Side chains at a nanobody interface with CutA

The surface this nanobody covered on the divalent-cation tolerance protein CutA, from Candidatus Marinimicrobia, comprised two helices, neighbouring loops and part of a sheet, with acidic groups scattered among hydrophobic and aromatic ones. All structures and outcomes here were computed, so even the plausible effects on binding remain unmeasured predictions.

Target sequence: MDNNVFKVETTVDSLDVGEMIARITLSEKLCGCVQIIPDVTSYYHWNGKLTRSNEILVVFKTTTSRVSELMARIKEIHPYEIPEILAQEINLIDKGYHGWLDDVMKETPQ

Starting nanobody: QVQLVESGGGLVQAGGSLRLSCVVSGSTISNHIMGWYRQAPGKQRELVAAIIRDYITYYVDSVKGRFTISKDNAKKTVYLQMNSLKPEDTADYFCNLPGRVPGGGQVWGQGTQVTVSS

Predicted starting complex, target first:
Amino acid sequence: MDNNVFKVETTVDSLDVGEMIARITLSEKLCGCVQIIPDVTSYYHWNGKLTRSNEILVVFKTTTSRVSELMARIKEIHPYEIPEILAQEINLIDKGYHGWLDDVMKETPQ
Amino acid sequence: QVQLVESGGGLVQAGGSLRLSCVVSGSTISNHIMGWYRQAPGKQRELVAAIIRDYITYYVDSVKGRFTISKDNAKKTVYLQMNSLKPEDTADYFCNLPGRVPGGGQVWGQGTQVTVSS
């Protein structure tokens, strides 16, 4: 397959921001599907302290041809100074879903 | 303490125009993300428009071509110019300032009512 599928994910601290990012990236055809998973507990060190916060996970499905642009756009519109933005290639995918994603992603925005 | 105060709402006939203002105190707004949201009675709050890092704008489909978001960083003010208003635009309108770090929280204004009569 020439145009494989990627999962991209980021975290935000409100549903309103997650929806904004999803709407922008979908309207620009940078992804075909976005899932928003609330109530994520994040642990990490920040300024030398173990920190706990409640976050929201946003998961995007996109293609090889758009993944770099999607990641750059998420970074540009993300409210955090240093946002988590990760991408993972999908090795096996249902044919029907892959076809649908390819179709949605081939339309030119505007 | 960061506060957002909306103004400019009111009663207008369909096809008319209104300009909403959101004044921010206690923070700068340059290089921030600001959004306008609306909530009609009995419905969930929804995004209307966003201005991102001073130059990127986004509009939901129902308002594209009719609404314009803008800002004045020196006045710490975000605007929503609403043209060609429809009865479906009737709602409380809120501005929003998201947090810049995990757990930083977002700030909402108290809202301004827009009523569009047919």

Numbering is sequential along each chain and follows no antibody scheme. Every change was made in the binder, and each variant was built on and compared with the best design so far, called the working design.

I33V+P102L, in CDR1 and CDR3, was predicted to destabilize the complex severely. The binder's Ile33 had rested against target Met20 and Pro79, and its Pro102 against target Tyr44, Glu55 and Tyr80. The variant had no reliably modelled placement, so neither change could be singled out.

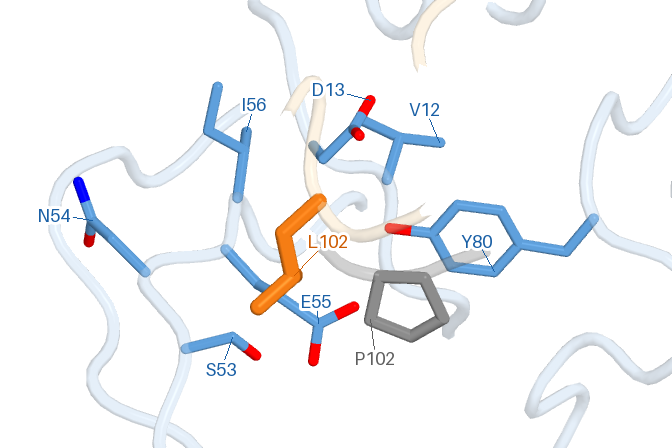
P102L laid onto the earlier design's pose near target Asp13, Glu55 and Tyr80, with the old side chain gray, the new one orange and target residues blue. In every panel, a dashed line is a polar contact in that particular model; the discussion ignores those that don't recur across predictions.

Y58L, in CDR2, reduced predicted binding. The tyrosine had lain against Arg23 and Ile24 on a target helix, whereas leucine touched Met20 and Ile24. Losing Arg23, whose long side chain suits an aromatic neighbour, may have outweighed the added hydrophobic contact.

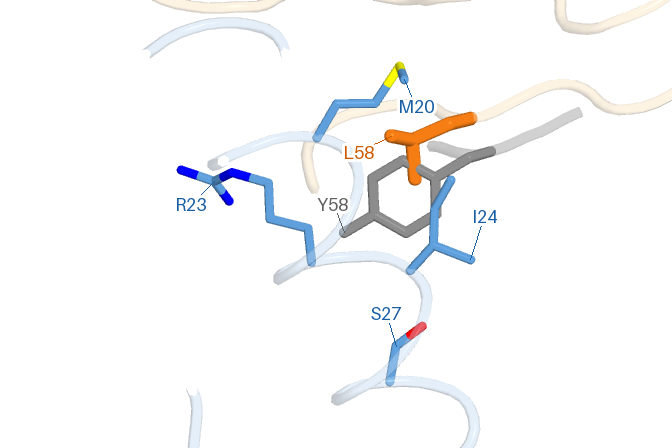
Y58L beside target Met20, Arg23 and Ile24.

With Y58D+V101E, in CDR2 and CDR3, predicted binding was essentially unchanged. Aspartate gave up target Ile24 but touched Met20 and formed a salt bridge with Arg23, perhaps compensating for the ring. Binder Glu101, like the valine, only grazed the target. Neither change was kept.

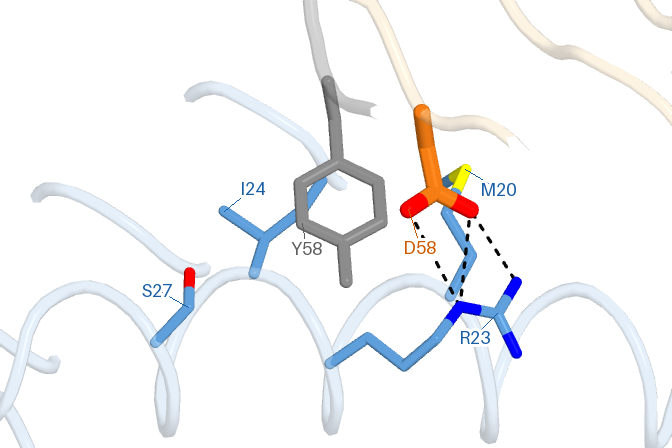
Y58D with target Met20, Arg23 and Ile24.

R53Q, in CDR2, left predicted binding about level and was not adopted. Both side chains hydrogen-bonded to the backbone of target Glu76, an interaction that needs a donor but no positive charge.

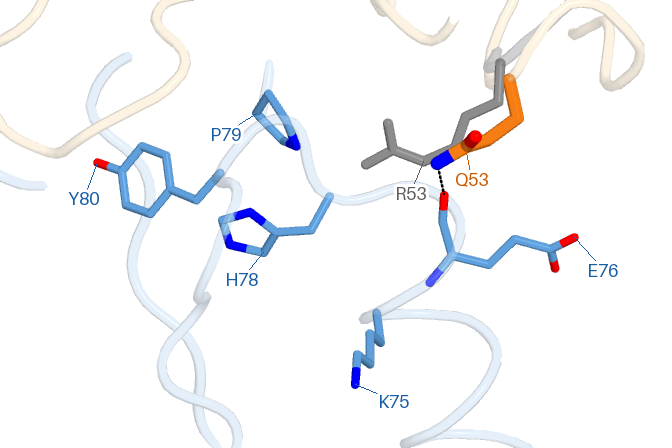
R53Q near target Glu76 and His78.

Predicted binding was sharply reduced by I52W+Y58E, both in CDR2. Binder Ile52 had sat against target Ile77, and Tyr58 against target Arg23 and Ile24. No trustworthy arrangement emerged for the variant. Tryptophan may have been too bulky, but it was never tried alone.

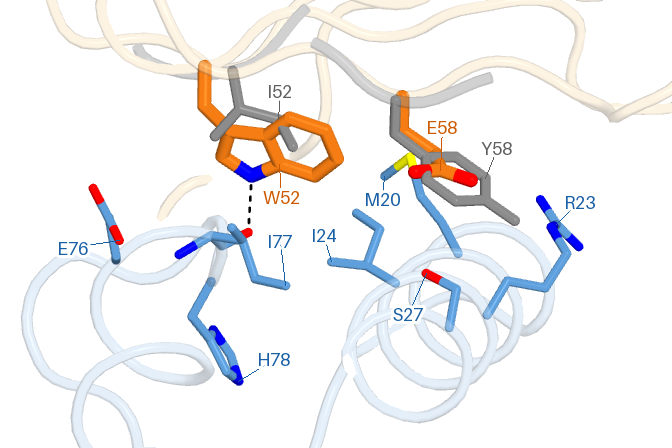
I52W+Y58E with target Met20, Arg23, Ile24 and Ile77.

G99S, in CDR3, improved predicted binding and entered the working design. Serine, like glycine, only brushed target Pro79 and Tyr80. Elsewhere, binder Tyr58 gained target Met20 and binder Pro98 lost target Val17. These contacts did not explain the gain, though a small side chain might have steadied the loop.

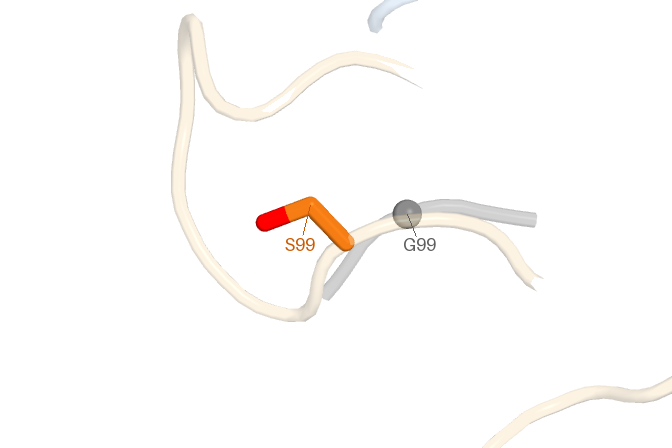
G99S, with no target residue close enough to be drawn.

Y58N, in CDR2, was predicted to destabilize the complex. Asparagine retained target Met20 and Ile24 but, like leucine, lost Arg23, again suggesting that this contact mattered. The binder's framework residue Leu47 also came away from Met20.

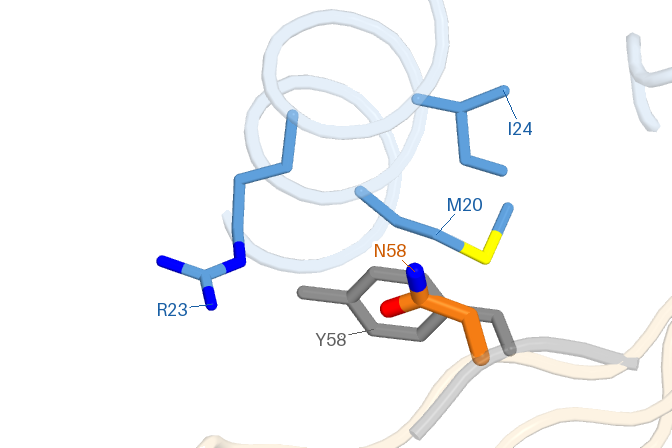
Y58N alongside target Met20, Arg23 and Ile24.

H32R+I33V, in CDR1, was predicted to stabilize the complex, and both changes were carried forward. Neither histidine nor arginine at binder position 32 made lasting target contact, and valine met target Pro79 as isoleucine had. Binder Arg53 gained a hydrogen bond to the backbone of target His78, so the benefit may have been indirect. Valine's acceptability here cast suspicion on P102L in the first variant.

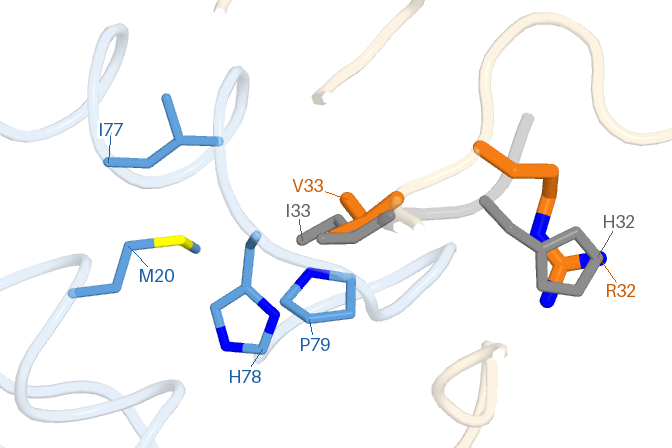
H32R+I33V, with target Met20, His78 and Pro79.

For Y55L+S99L, in CDR2 and CDR3, predicted binding was reduced. Binder Tyr55 had leaned on and hydrogen-bonded to target Glu76, while leucine, lacking a hydroxyl, made no steady contact. Binder Leu99 remained peripheral, and Pro102 lost its packing with target Tyr44. The missing hydrogen bond was a plausible cause, though not an isolated one.

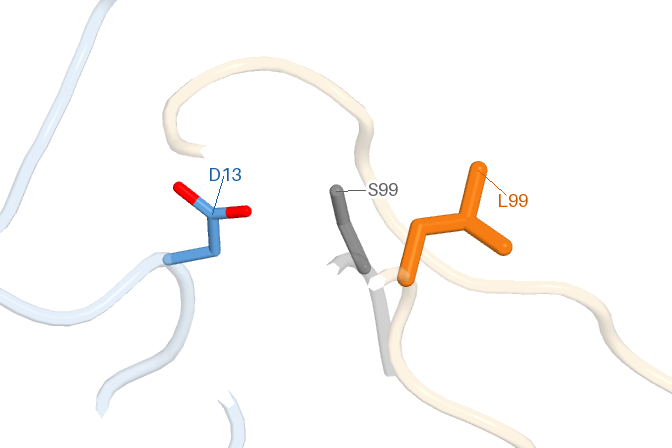
S99L near target Asp13.

R100P, in CDR3, left predicted binding essentially unchanged and was set aside. Proline lost the salt bridge to target Glu81 but preserved the packing and the main-chain hydrogen bond with that residue. Backbone position seemed to matter more than charge, although a new salt bridge between binder Arg45 and target Asp16 may have compensated.

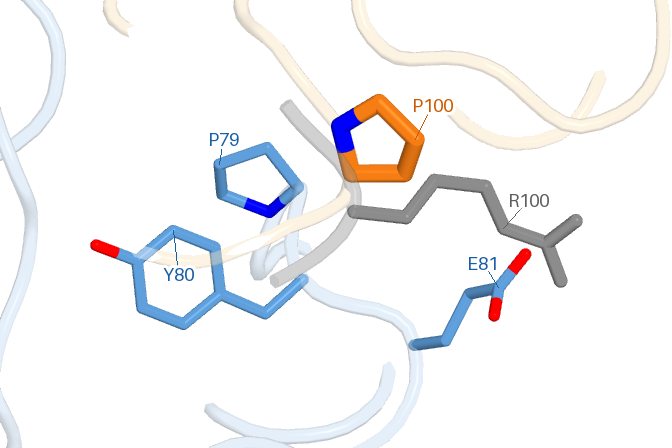
R100P with target Pro79, Tyr80 and Glu81.

I52V+G103F, in CDR2 and CDR3, greatly reduced predicted binding. The shorter valine kept target Ile77 but no longer reached Met20. Phenylalanine settled against target Tyr44, which glycine had only skimmed, while binder Pro102 lost its backbone hydrogen bond to that tyrosine. Poorer hydrophobic filling, the loss of a flexible glycine, or both could have been responsible.

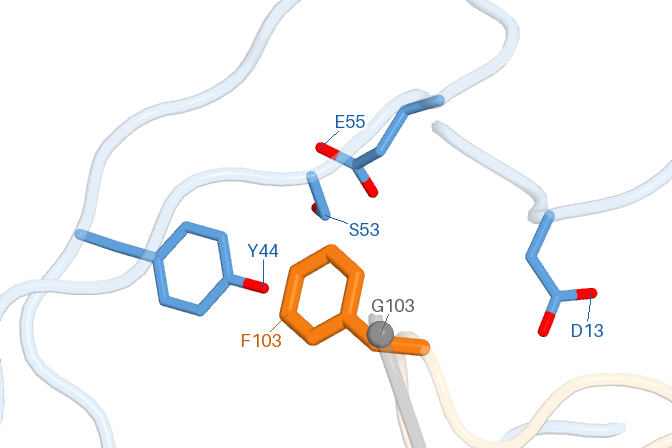
G103F near target Tyr44, Ser53 and Glu55.

P98V+S99I, in CDR3, was predicted to destabilize the complex strongly. Binder Pro98 had nestled against target Pro79, with Ser99 at the interface's edge, and the variant could not be placed with confidence. Adjacent beta-branched residues may have distorted the loop.

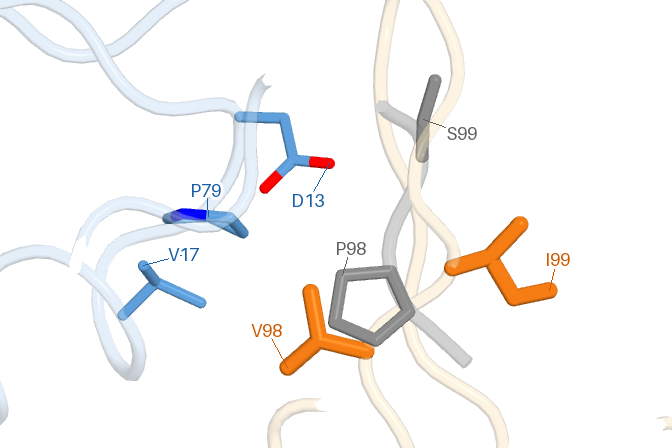
P98V+S99I with target Asp13, Val17 and Pro79.

Predicted binding was reduced with I56T+P102S, in CDR2 and CDR3. Threonine replaced isoleucine's packing against target Glu76 with a hydrogen bond. Serine still touched target Tyr80 and hydrogen-bonded to Tyr44 and Glu55, but lost proline's packing against Tyr44. Binder Ile52 and Tyr58 also left target Met20. The new polar bonds apparently did not repay the lost nonpolar contact.

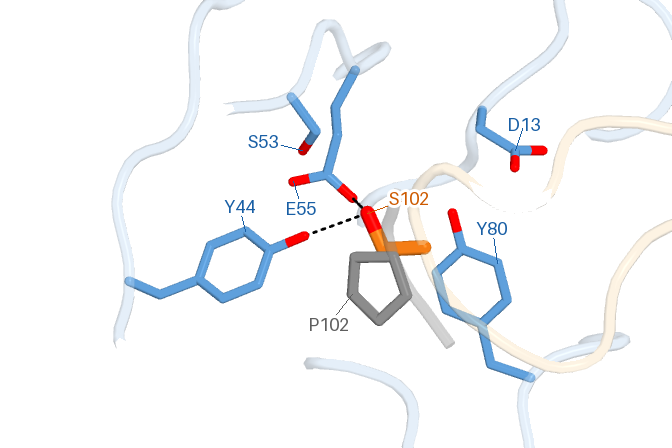
P102S among target Tyr44, Glu55 and Tyr80.

R53N+V101T, in CDR2 and CDR3, left predicted binding about the same and was not retained. The short asparagine lost arginine's hydrogen bonds to the backbone of target Glu76 and His78, while threonine met target Trp46 as the similarly shaped valine had. Those hydrogen bonds therefore looked dispensable.

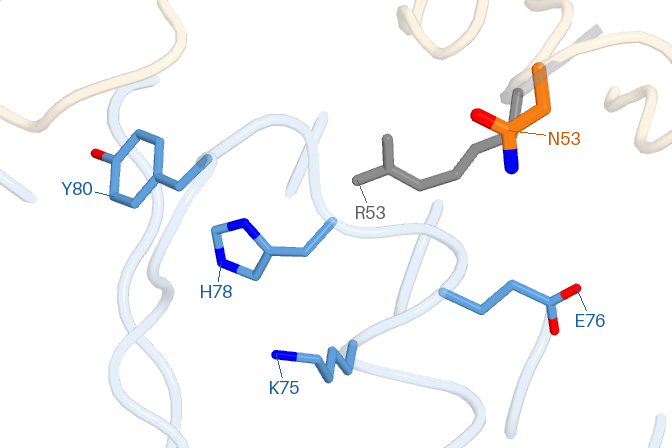
R53N near target Glu76 and His78.

V101Q+P102R, in CDR3, improved predicted binding, and the pair joined the working design. Glutamine maintained the contact with target Trp46. Arginine gave up proline's backbone hydrogen bond to target Tyr44, but lay against Tyr44, Glu55 and Tyr80 and formed salt bridges with Glu55 and Glu84. A long, cationic side chain suits such an aromatic, acidic patch, although arginine was not tested without the glutamine.

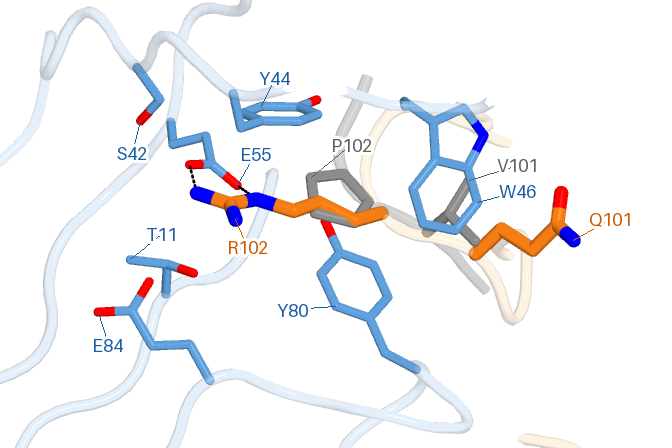
V101Q+P102R with target Tyr44, Trp46, Glu55, Tyr80 and Glu84.

Y58R, in CDR2, reduced predicted binding. Arginine kept target Ile24 and gained a salt bridge with Glu28, but lost Met20 and Arg23 and approached the like charge of target Arg73. Lost packing and repulsion probably outweighed the new ion pair.

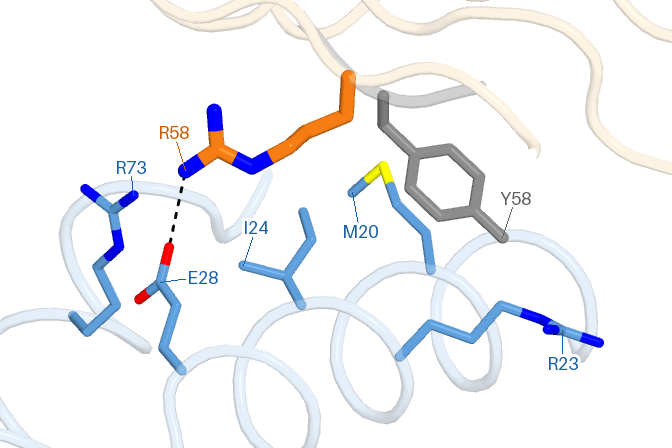
Y58R with target Arg23, Ile24, Glu28 and Arg73.

V33P+Y58F, in CDR1 and CDR2, was predicted to destabilize the complex. Proline still touched target Pro79, and phenylalanine matched tyrosine's contacts with target Met20, Arg23 and Ile24, so the contacts offered no explanation. Proline may have strained CDR1, or the tyrosine hydroxyl may have mattered.

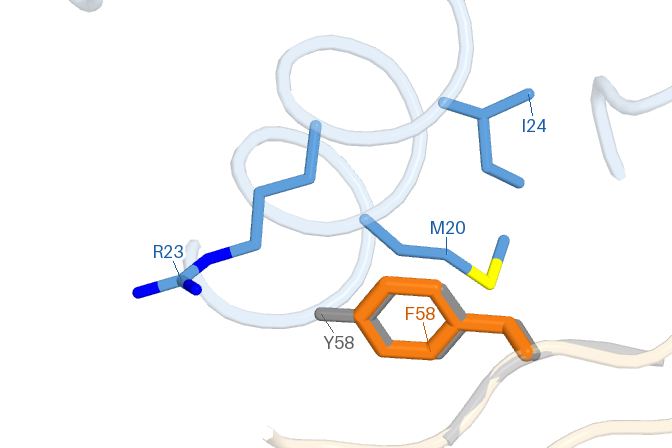
Y58F beside target Met20, Arg23 and Ile24.

The best design carried H32R+I33V+G99S+V101Q+P102R. Its predicted binding was greatly improved over the start, and its interface was modelled with confidence.

Final nanobody: QVQLVESGGGLVQAGGSLRLSCVVSGSTISNRVMGWYRQAPGKQRELVAAIIRDYITYYVDSVKGRFTISKDNAKKTVYLQMNSLKPEDTADYFCNLPSRQRGGGQVWGQGTQVTVSS

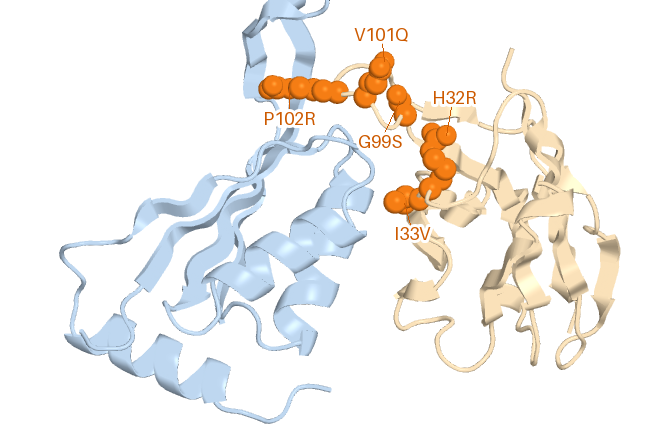
The whole final complex, with the target pale blue, the binder pale orange and side chains that differ from the start as orange spheres.

Overall, the predictions favored hydrophobic cover for the target's Met20, Ile24, Ile77 and Pro79, supplied by binder Val33, Leu47, Ile52, Tyr58 and Pro98. No variant replacing Tyr58 did better, and those modelled without its contact to target Arg23 did worse. At target Glu76 they favored the binder's hydrogen-bonding Tyr55 and nonpolar Ile56. In CDR3 they favored a small serine at 99, a main-chain bond from 100 to target Glu81, and Gln101 beside target Trp46 together with Arg102 in the patch formed by target Tyr44, Glu55, Tyr80 and Glu84. Binder positions 53 and 100 tolerated losing their charge.

The predictions argued against leucine, asparagine or arginine at binder position 58. On the weaker evidence of paired changes, they also disfavored resizing Ile52, proline at 33, replacing Pro98, bulky hydrophobic residues at 99 or 103, and leucine or serine at 102.